# Reading an antibody interface on a clostridial cytoskeletal protein

An arginine in a loop near the start of the target chain meets the antibody with both its charge and its backbone. The target is a polymer-forming cytoskeletal protein from Clostridia, possibly a single domain of it, and the binder is an antibody Fv. All structures and binding effects here come from computational prediction, with none measured in a laboratory.

Target sequence: MFSVKESKNMTRIDSLIGEQCKVVGDLSGKGLLKIDGSIEGNITWDDDVILGVLSTINGNLTCKNAIVAGKIHGNVVCNGSLSVEGSGKIVGDITIETLSVKEGGIINGNCSVVKKENHYETLED

Starting design: VH: QVQLVQSGAEVKKPGASVKVSCKASGYTFTDHDIHWVRQAPGQGLEWMGYIYPYSGPTKYNEKFRGKATMTSDTSASTAYMELSSLRSDDTAVYYCARGQEYSQALDYWGQGTTVTVSS VL: DIVMTQSPSTLSASVGDRVTITCKASQDLMGLLAWYQQKPGKAPKLLISDGDSLQSGVPSRFSGSGSGTEFTLTISSLQPDDFATYFCQQTVLDDGTFGQGTKLEIK

Predicted complex (target, then binder):
Amino acid sequence: MFSVKESKNMTRIDSLIGEQCKVVGDLSGKGLLKIDGSIEGNITWDDDVILGVLSTINGNLTCKNAIVAGKIHGNVVCNGSLSVEGSGKIVGDITIETLSVKEGGIINGNCSVVKKENHYETLED
Amino acid sequence: QVQLVQSGAEVKKPGASVKVSCKASGYTFTDHDIHWVRQAPGQGLEWMGYIYPYSGPTKYNEKFRGKATMTSDTSASTAYMELSSLRSDDTAVYYCARGQEYSQALDYWGQGTTVTVSS
Amino acid sequence: DIVMTQSPSTLSASVGDRVTITCKASQDLMGLLAWYQQKPGKAPKLLISDGDSLQSGVPSRFSGSGSGTEFTLTISSLQPDDFATYFCQQTVLDDGTFGQGTKLEIK
């Protein structure tokens, strides 16, 4: 009998949908999500999402912050920032706190900018 | 042991082409992207593109679209990069490197191939 | 496109010194950054992935830290073998952009 030495692989990406993967169905979870493949369904995520250059999403995305370098056909709700890269394209409505769109990035739909209210003190020095 | 071995140095005239090979061993060739990185004399590292040997998709840095062509031969566990219409400013060391699937960093590198384009 | 800027461009230090090299990105990398070491005439070597994950076989005196747009490579006690050029690379997107490099020279 021998003991197997556990390999520690400390990665910042908690979930990865690779380039060769197609998911038909809804996704939900937490932690950093990277999607390089195709999703047909809705994504409801508690944390940050990265859509790689080759990614395609047919459905709605809800997350904290997003980097979009791929294509989305659906609505996007970010409880934070949305960054649309030069290769990125969103066909649908977006609701976000802050928006950055690089040269070449496309958003075809309505944009609603909302501010997160602080529940601490509203009277600052 | 993962190893990437590149073809030898090349001296070319302007207008010629060159094809650099990168032979992989010590892992399943089709499991990882192969990236190409350029380093001109005295300069930093410049990402050129990648190929995913399993199904053949490529992505190019737009600066090199039309200049570089990346291919692979899975039966030989070998990636190739061809540079066309060479100019003197294509003189550089060209590296192949394996994409680390988990982190998307470049965990193993070839020794580099020096391409010299002399007018 | 993500722009990666390293500082300093050149750093002089002595054996035993603690050194830091900074990499700034034009946007949030969500922790996805790699560090490489390159010696003259040699291929780059991966030191750190995902901002702080030390590669197998890399001495523990190397460490990475940072988040958002700013990341740091630290060498806790400089050894003769550590005099090299260091590069950062964003690994957020497939098109892995490099910083311009930091040359670490013997003082």

Numbering is sequential along each chain. Antibody residues are marked heavy or light, and each variant is compared with the running best.

## Heavy G99L

Heavy G99, in CDR-H3, makes no lasting target contact. Would a leucine here be worth keeping?

Result: Yes, predicted binding improves greatly, and this becomes the running best. The leucine makes no steady contact either, but heavy Y52 now meets target E19, and heavy Q104 meets target I13 and K34. Replacing a flexible glycine may help indirectly by shaping the loop.

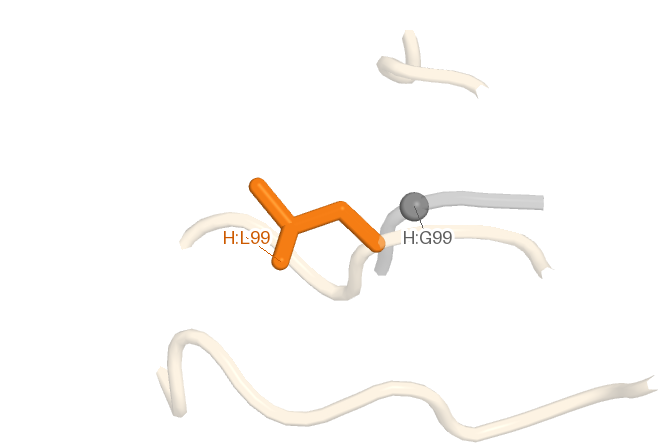
Heavy G99L, with the old side chain gray and the new orange; target residues, blue in close-ups, are too distant to appear. These views use one predicted model apiece and draw its polar contacts as dashes; the text counts only contacts that most of the models share.

## Heavy D33K / light S53F

Heavy D33 (CDR-H1) sits near the like charge of target E19, while light S53 (CDR-L2) hydrogen-bonds to the backbone of target M10. Would dropping this pair of mutations mean missing a better binder?

Result: No, predicted binding is about the same, and neither is kept. The lysine forms a salt bridge with target E19, and the phenylalanine trades the hydrogen bond for packing against target M10. Gains and losses may cancel.

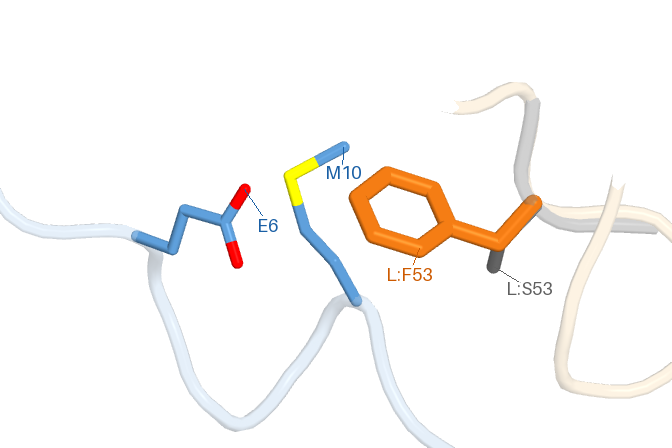
Light S53F with target E6 and M10.

## Light M30T

Light M30, in CDR-L1, lies across target D48, I50, N65 and I67. Should we expect threonine to boost binding?

Result: No, expect a large decline. The antibody can no longer be placed reliably. A short, branched, polar side chain probably cannot cover the patch that flexible methionine spans.

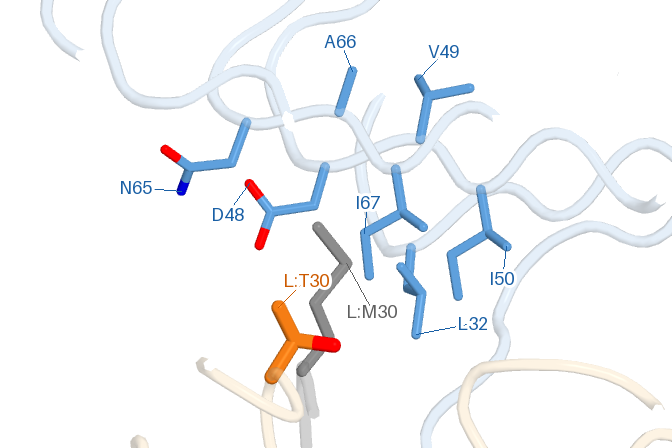
Light M30T overlaid on the earlier pose, near target D48, I50, N65 and I67.

## Light D50L

Light D50, in CDR-L2, rests against target T11 and R12, and its hydrogen bonds with that arginine involve both backbones. Is leucine expected to enhance or reduce affinity?

Result: It is expected to reduce affinity sharply. Leucine touches target I13, but the hydrogen bonds disappear, as do the light D52 salt bridge to target R12 and the heavy Y102 contact with target T11. The aspartate seems to organize a polar network that leucine cannot support.

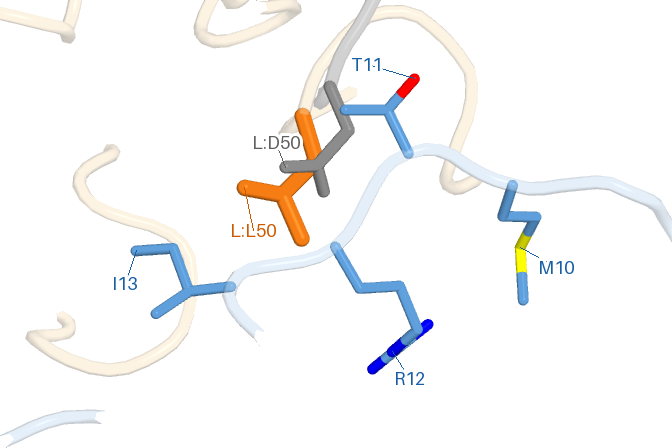
Light D50L with target M10, T11, R12 and I13.

## Light L32D

Light L32, in CDR-L1, nestles against target R12, I13 and the target's own L32. If aspartate were adopted, would it be worth keeping?

Result: No, predicted binding falls steeply, with no trustworthy pose. Despite the nearby arginine, burying a charge against two hydrophobic side chains is probably costly.

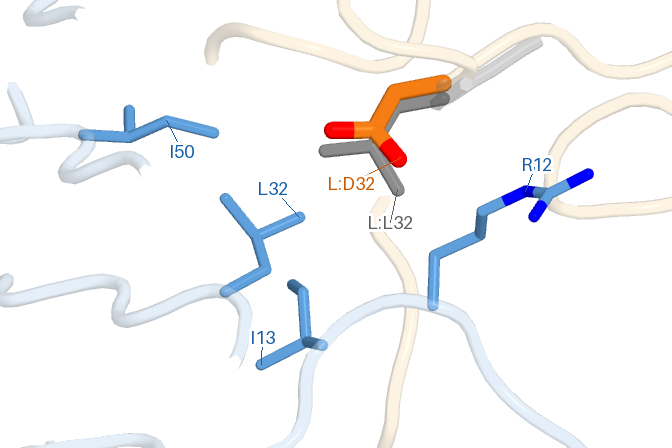
Light L32D overlaid on the earlier pose, near target R12, I13, L32 and I50.

## Light D94Y

Light D94, in CDR-L3, touches target V53. Would we miss a better binder by skipping tyrosine here?

Result: No, modelled binding declines. Tyrosine still touches target V53, while light S53 loses its hydrogen bond to the target M10 backbone. The larger ring may shift the light chain, though the local contacts offer no clear explanation.

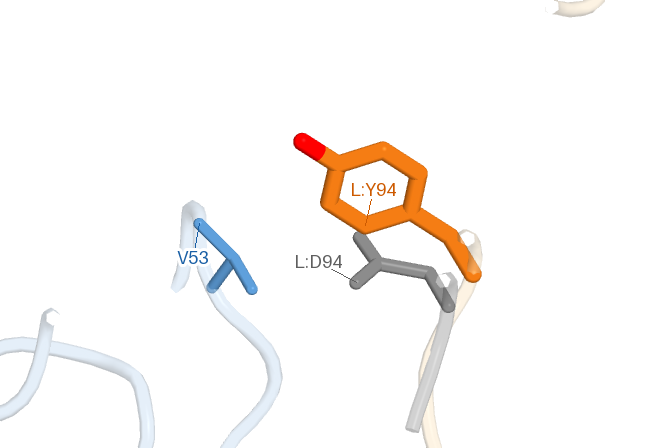
Light D94Y with target V53.

## Heavy D33W/S55H

Heavy D33 faces target E19, and heavy S55 (CDR-H2) only grazes target Q20. Should we expect two aromatic replacements to strengthen binding?

Result: No, expect little change, so the running best stands. Tryptophan leans on target E19 while heavy Y52 loses that contact, and histidine still only grazes target Q20. One contact appears to substitute for another.

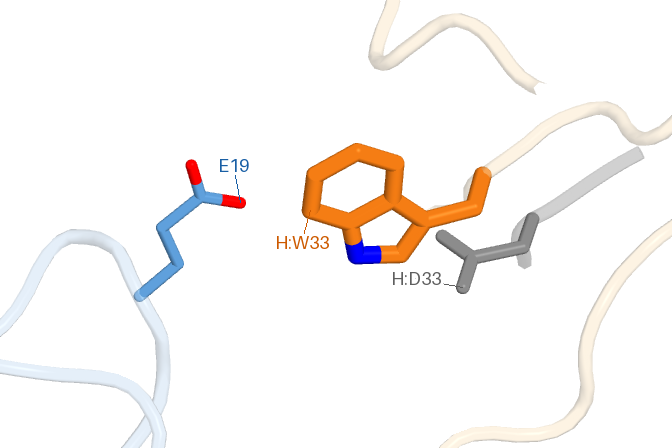
Heavy D33W with target E19.

## Light Q27M

Light Q27, in CDR-L1, hydrogen-bonds to target E85 and K102. Is methionine expected to raise or lower affinity?

Result: It is expected to do neither, and it is not kept. Methionine reaches target I67, and the light V92 backbone gains a hydrogen bond to target K34. These may offset the loss of glutamine's bonds, of heavy Q104 packing against target I13, and of the light S53 bond to target M10.

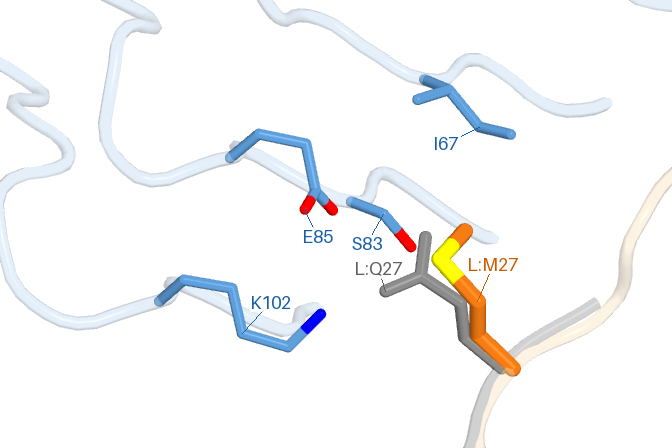
Light Q27M with target I67, S83, E85 and K102.

## Light M30S/L93R

Light M30 covers the patch around target I50 and I67, and light L93 (CDR-L3) lies against target E85. Would serine and arginine be worth adopting?

Result: No, computed binding is far weaker, and no dependable pose emerges. Losing methionine is a plausible cause, given the threonine variant, but the arginine's share cannot be separated.

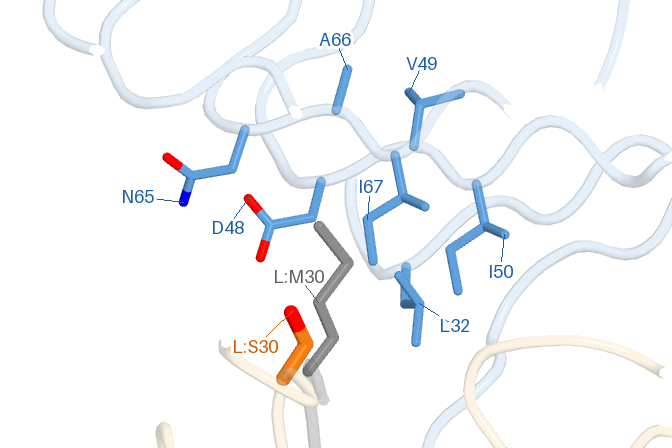
Light M30S overlaid on the earlier pose, near target D48, I50, N65 and I67.

## Light L32Y

Light L32 fits among target R12, I13 and L32. Would leaving tyrosine off the panel cost us a better binder?

Result: No, predicted binding is much worse, and the pose is uncertain. The ring may be too bulky. Together with the aspartate variant, this suggests a need for a nonpolar side chain of moderate size.

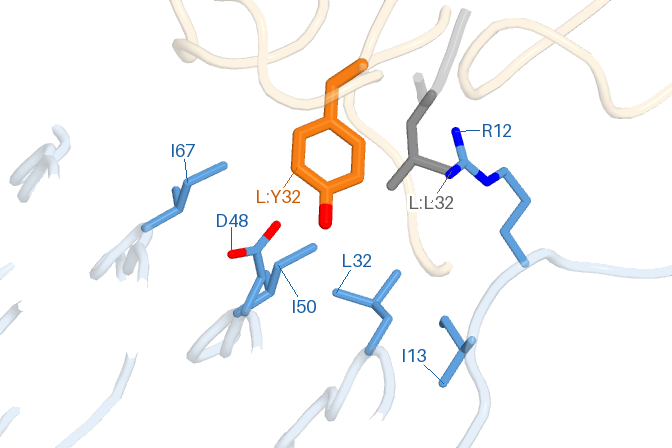
Light L32Y with target R12, I13, L32 and I50.

## Light G31D

Light G31, in CDR-L1, just brushes target R12. Should we expect an aspartate to help binding?

Result: No, expect a steep drop. Aspartate meets target T11, which loses heavy Y102 and light D50, and light M30 leaves target N65. New contacts, heavy Y102 with target I13 and light S53 with target R12, do not compensate. An added side chain probably crowds the target loop.

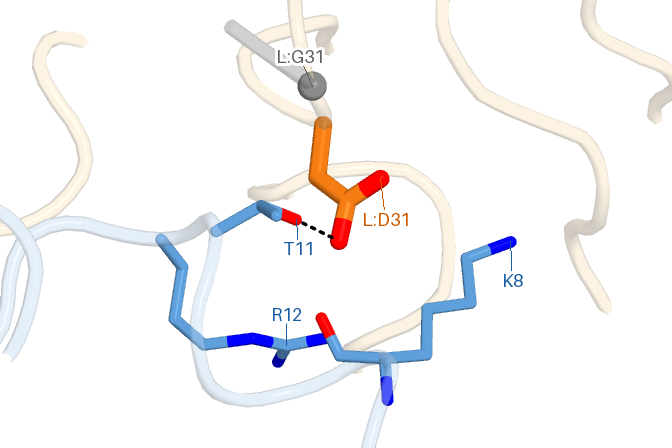
Light G31D with target K8, T11 and R12.

## Heavy Y102W

Heavy Y102, in CDR-H3, sits against target T11 and L16. Is tryptophan expected to be affinity-enhancing or affinity-reducing?

Result: It is expected to be enhancing, and it joins heavy G99L in the running best. Tryptophan contacts target I13, S15 and L16, so its broader ring probably covers this partly hydrophobic surface more fully.

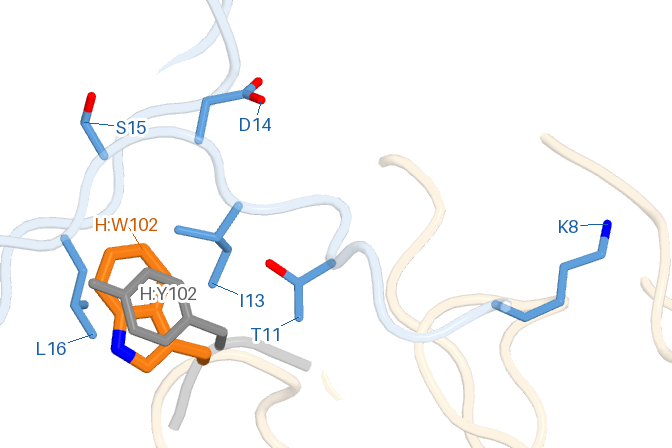
Heavy Y102W with target T11, I13, S15 and L16.

## Heavy D33H/P57R

Heavy D33 remains near the negative charge of target E19, and heavy P57 (CDR-H2) touches target L54. Would histidine and arginine be worth keeping?

Result: Yes, predicted binding improves, and both enter the running best. Histidine hydrogen-bonds to target E19, while arginine forms a salt bridge with it and still touches target L54. Light Q27 gains a hydrogen bond to target E85 and light M30 reaches target A66, although heavy Y52 and light D94 lose hydrogen bonds.

Better pairing with the glutamate may explain the gain, but neither mutation can be credited alone. The earlier pairs that remove heavy D33 bring no such benefit.

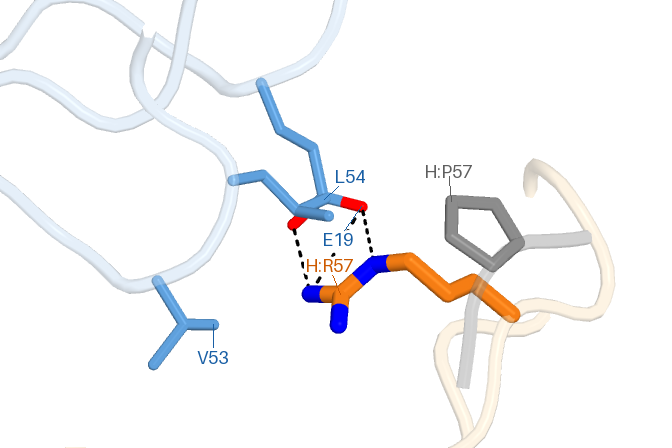
Heavy P57R with target E19, V53 and L54.

## Heavy Y54F / light M30V

Heavy Y54 (CDR-H2) rests on target Q20, and light M30 now spans target D48, I50, N65, A66 and I67. Would discarding this variant mean missing a better binder?

Result: No, modelled binding declines. Phenylalanine holds the contact with target Q20, but valine retains only target I67. The shorter reach is the likelier cause, though the lost tyrosine hydroxyl may contribute.

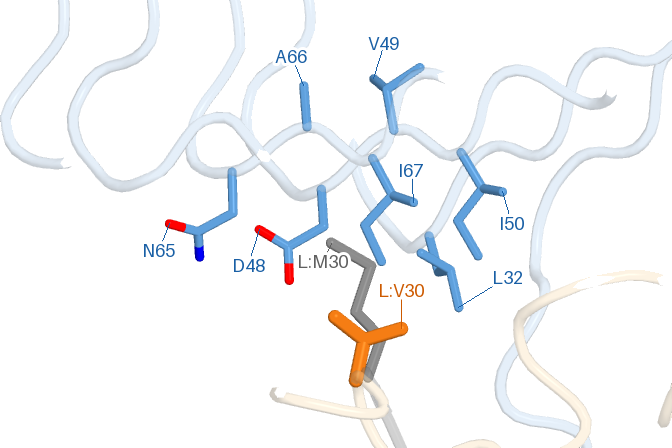
Light M30V with target D48, I50, N65, A66 and I67.

## Heavy Y52N

Heavy Y52, in CDR-H2, lies against target E19. Should we expect a boost from asparagine?

Result: No, expect about the same binding, so tyrosine stays. Asparagine hydrogen-bonds to target E19, but heavy R57 loses both its salt bridge there and its contact with target L54. The exchange appears roughly even.

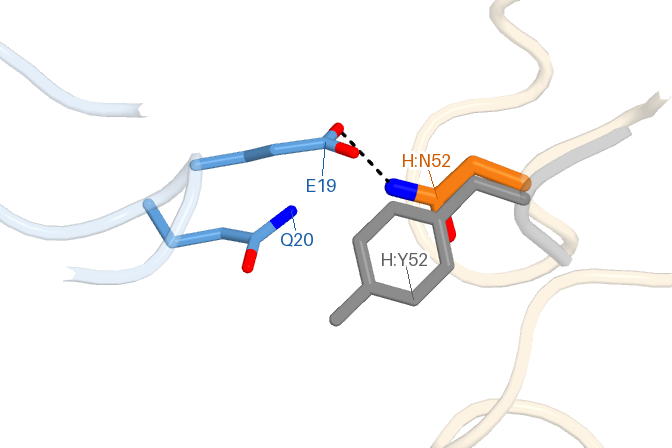
Heavy Y52N with target E19 and Q20.

## Light D52S

Light D52, in CDR-L2, forms a salt bridge with target R12. Is serine expected to strengthen or weaken binding?

Result: Neither is predicted, and the running best is unchanged. Serine makes no lasting contact, and the light D50 backbone loses its hydrogen bond to target R12. The contacts do not explain why these losses cost so little.

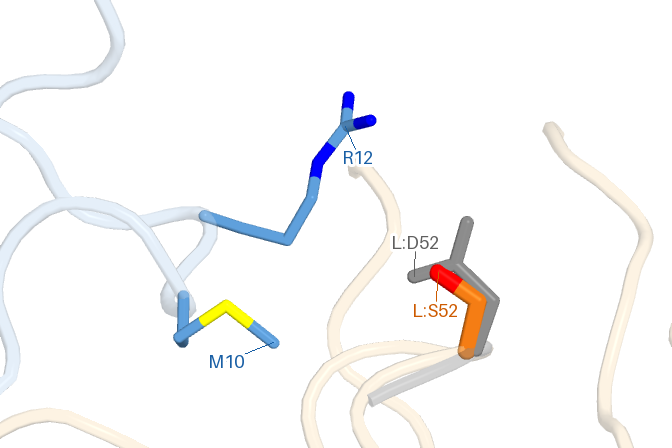
Light D52S with target M10 and R12.

## The overall best

The best design carries heavy D33H/P57R/G99L/Y102W with an unchanged light chain. It has a confidently modelled interface and is predicted to bind far better than the start.

Final design: VH: QVQLVQSGAEVKKPGASVKVSCKASGYTFTDHHIHWVRQAPGQGLEWMGYIYPYSGRTKYNEKFRGKATMTSDTSASTAYMELSSLRSDDTAVYYCARLQEWSQALDYWGQGTTVTVSS VL: DIVMTQSPSTLSASVGDRVTITCKASQDLMGLLAWYQQKPGKAPKLLISDGDSLQSGVPSRFSGSGSGTEFTLTISSLQPDDFATYFCQQTVLDDGTFGQGTKLEIK

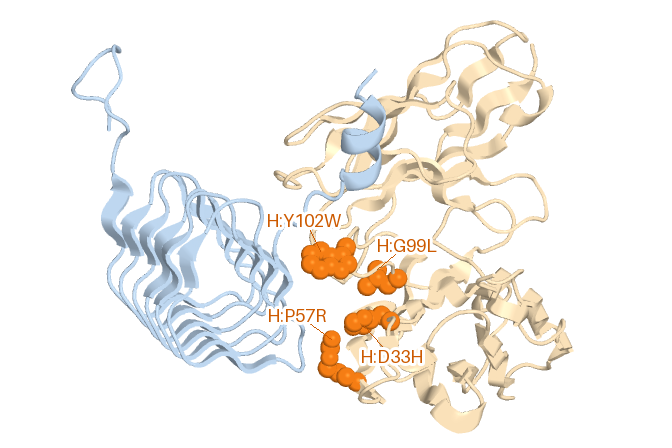
The whole final complex, with the target pale blue, the binder pale orange and the side chains that differ from the start as orange spheres.

## What this target wants

On the light chain, the predictions favor a long, flexible hydrophobic side chain at position 30, spread over target I50 and I67. They also favor glycine at 31, a medium nonpolar residue such as leucine at 32, and aspartate at 50 to hydrogen-bond with target R12.

On the heavy chain, they favor leucine at 99, probably for loop shape, and a broad aromatic ring at 102 against target I13, S15 and L16. Histidine at 33 and arginine at 57, taken together, give target E19 a hydrogen-bond partner and a positive charge.

Light 27, light 52 and heavy 52 tolerate the replacements tried, so a visible hydrogen bond or salt bridge need not be decisive. The predictions argue against shortening light M30, putting aspartate at light 31 or 32, placing tyrosine at light 32 or 94, and making light 50 hydrophobic.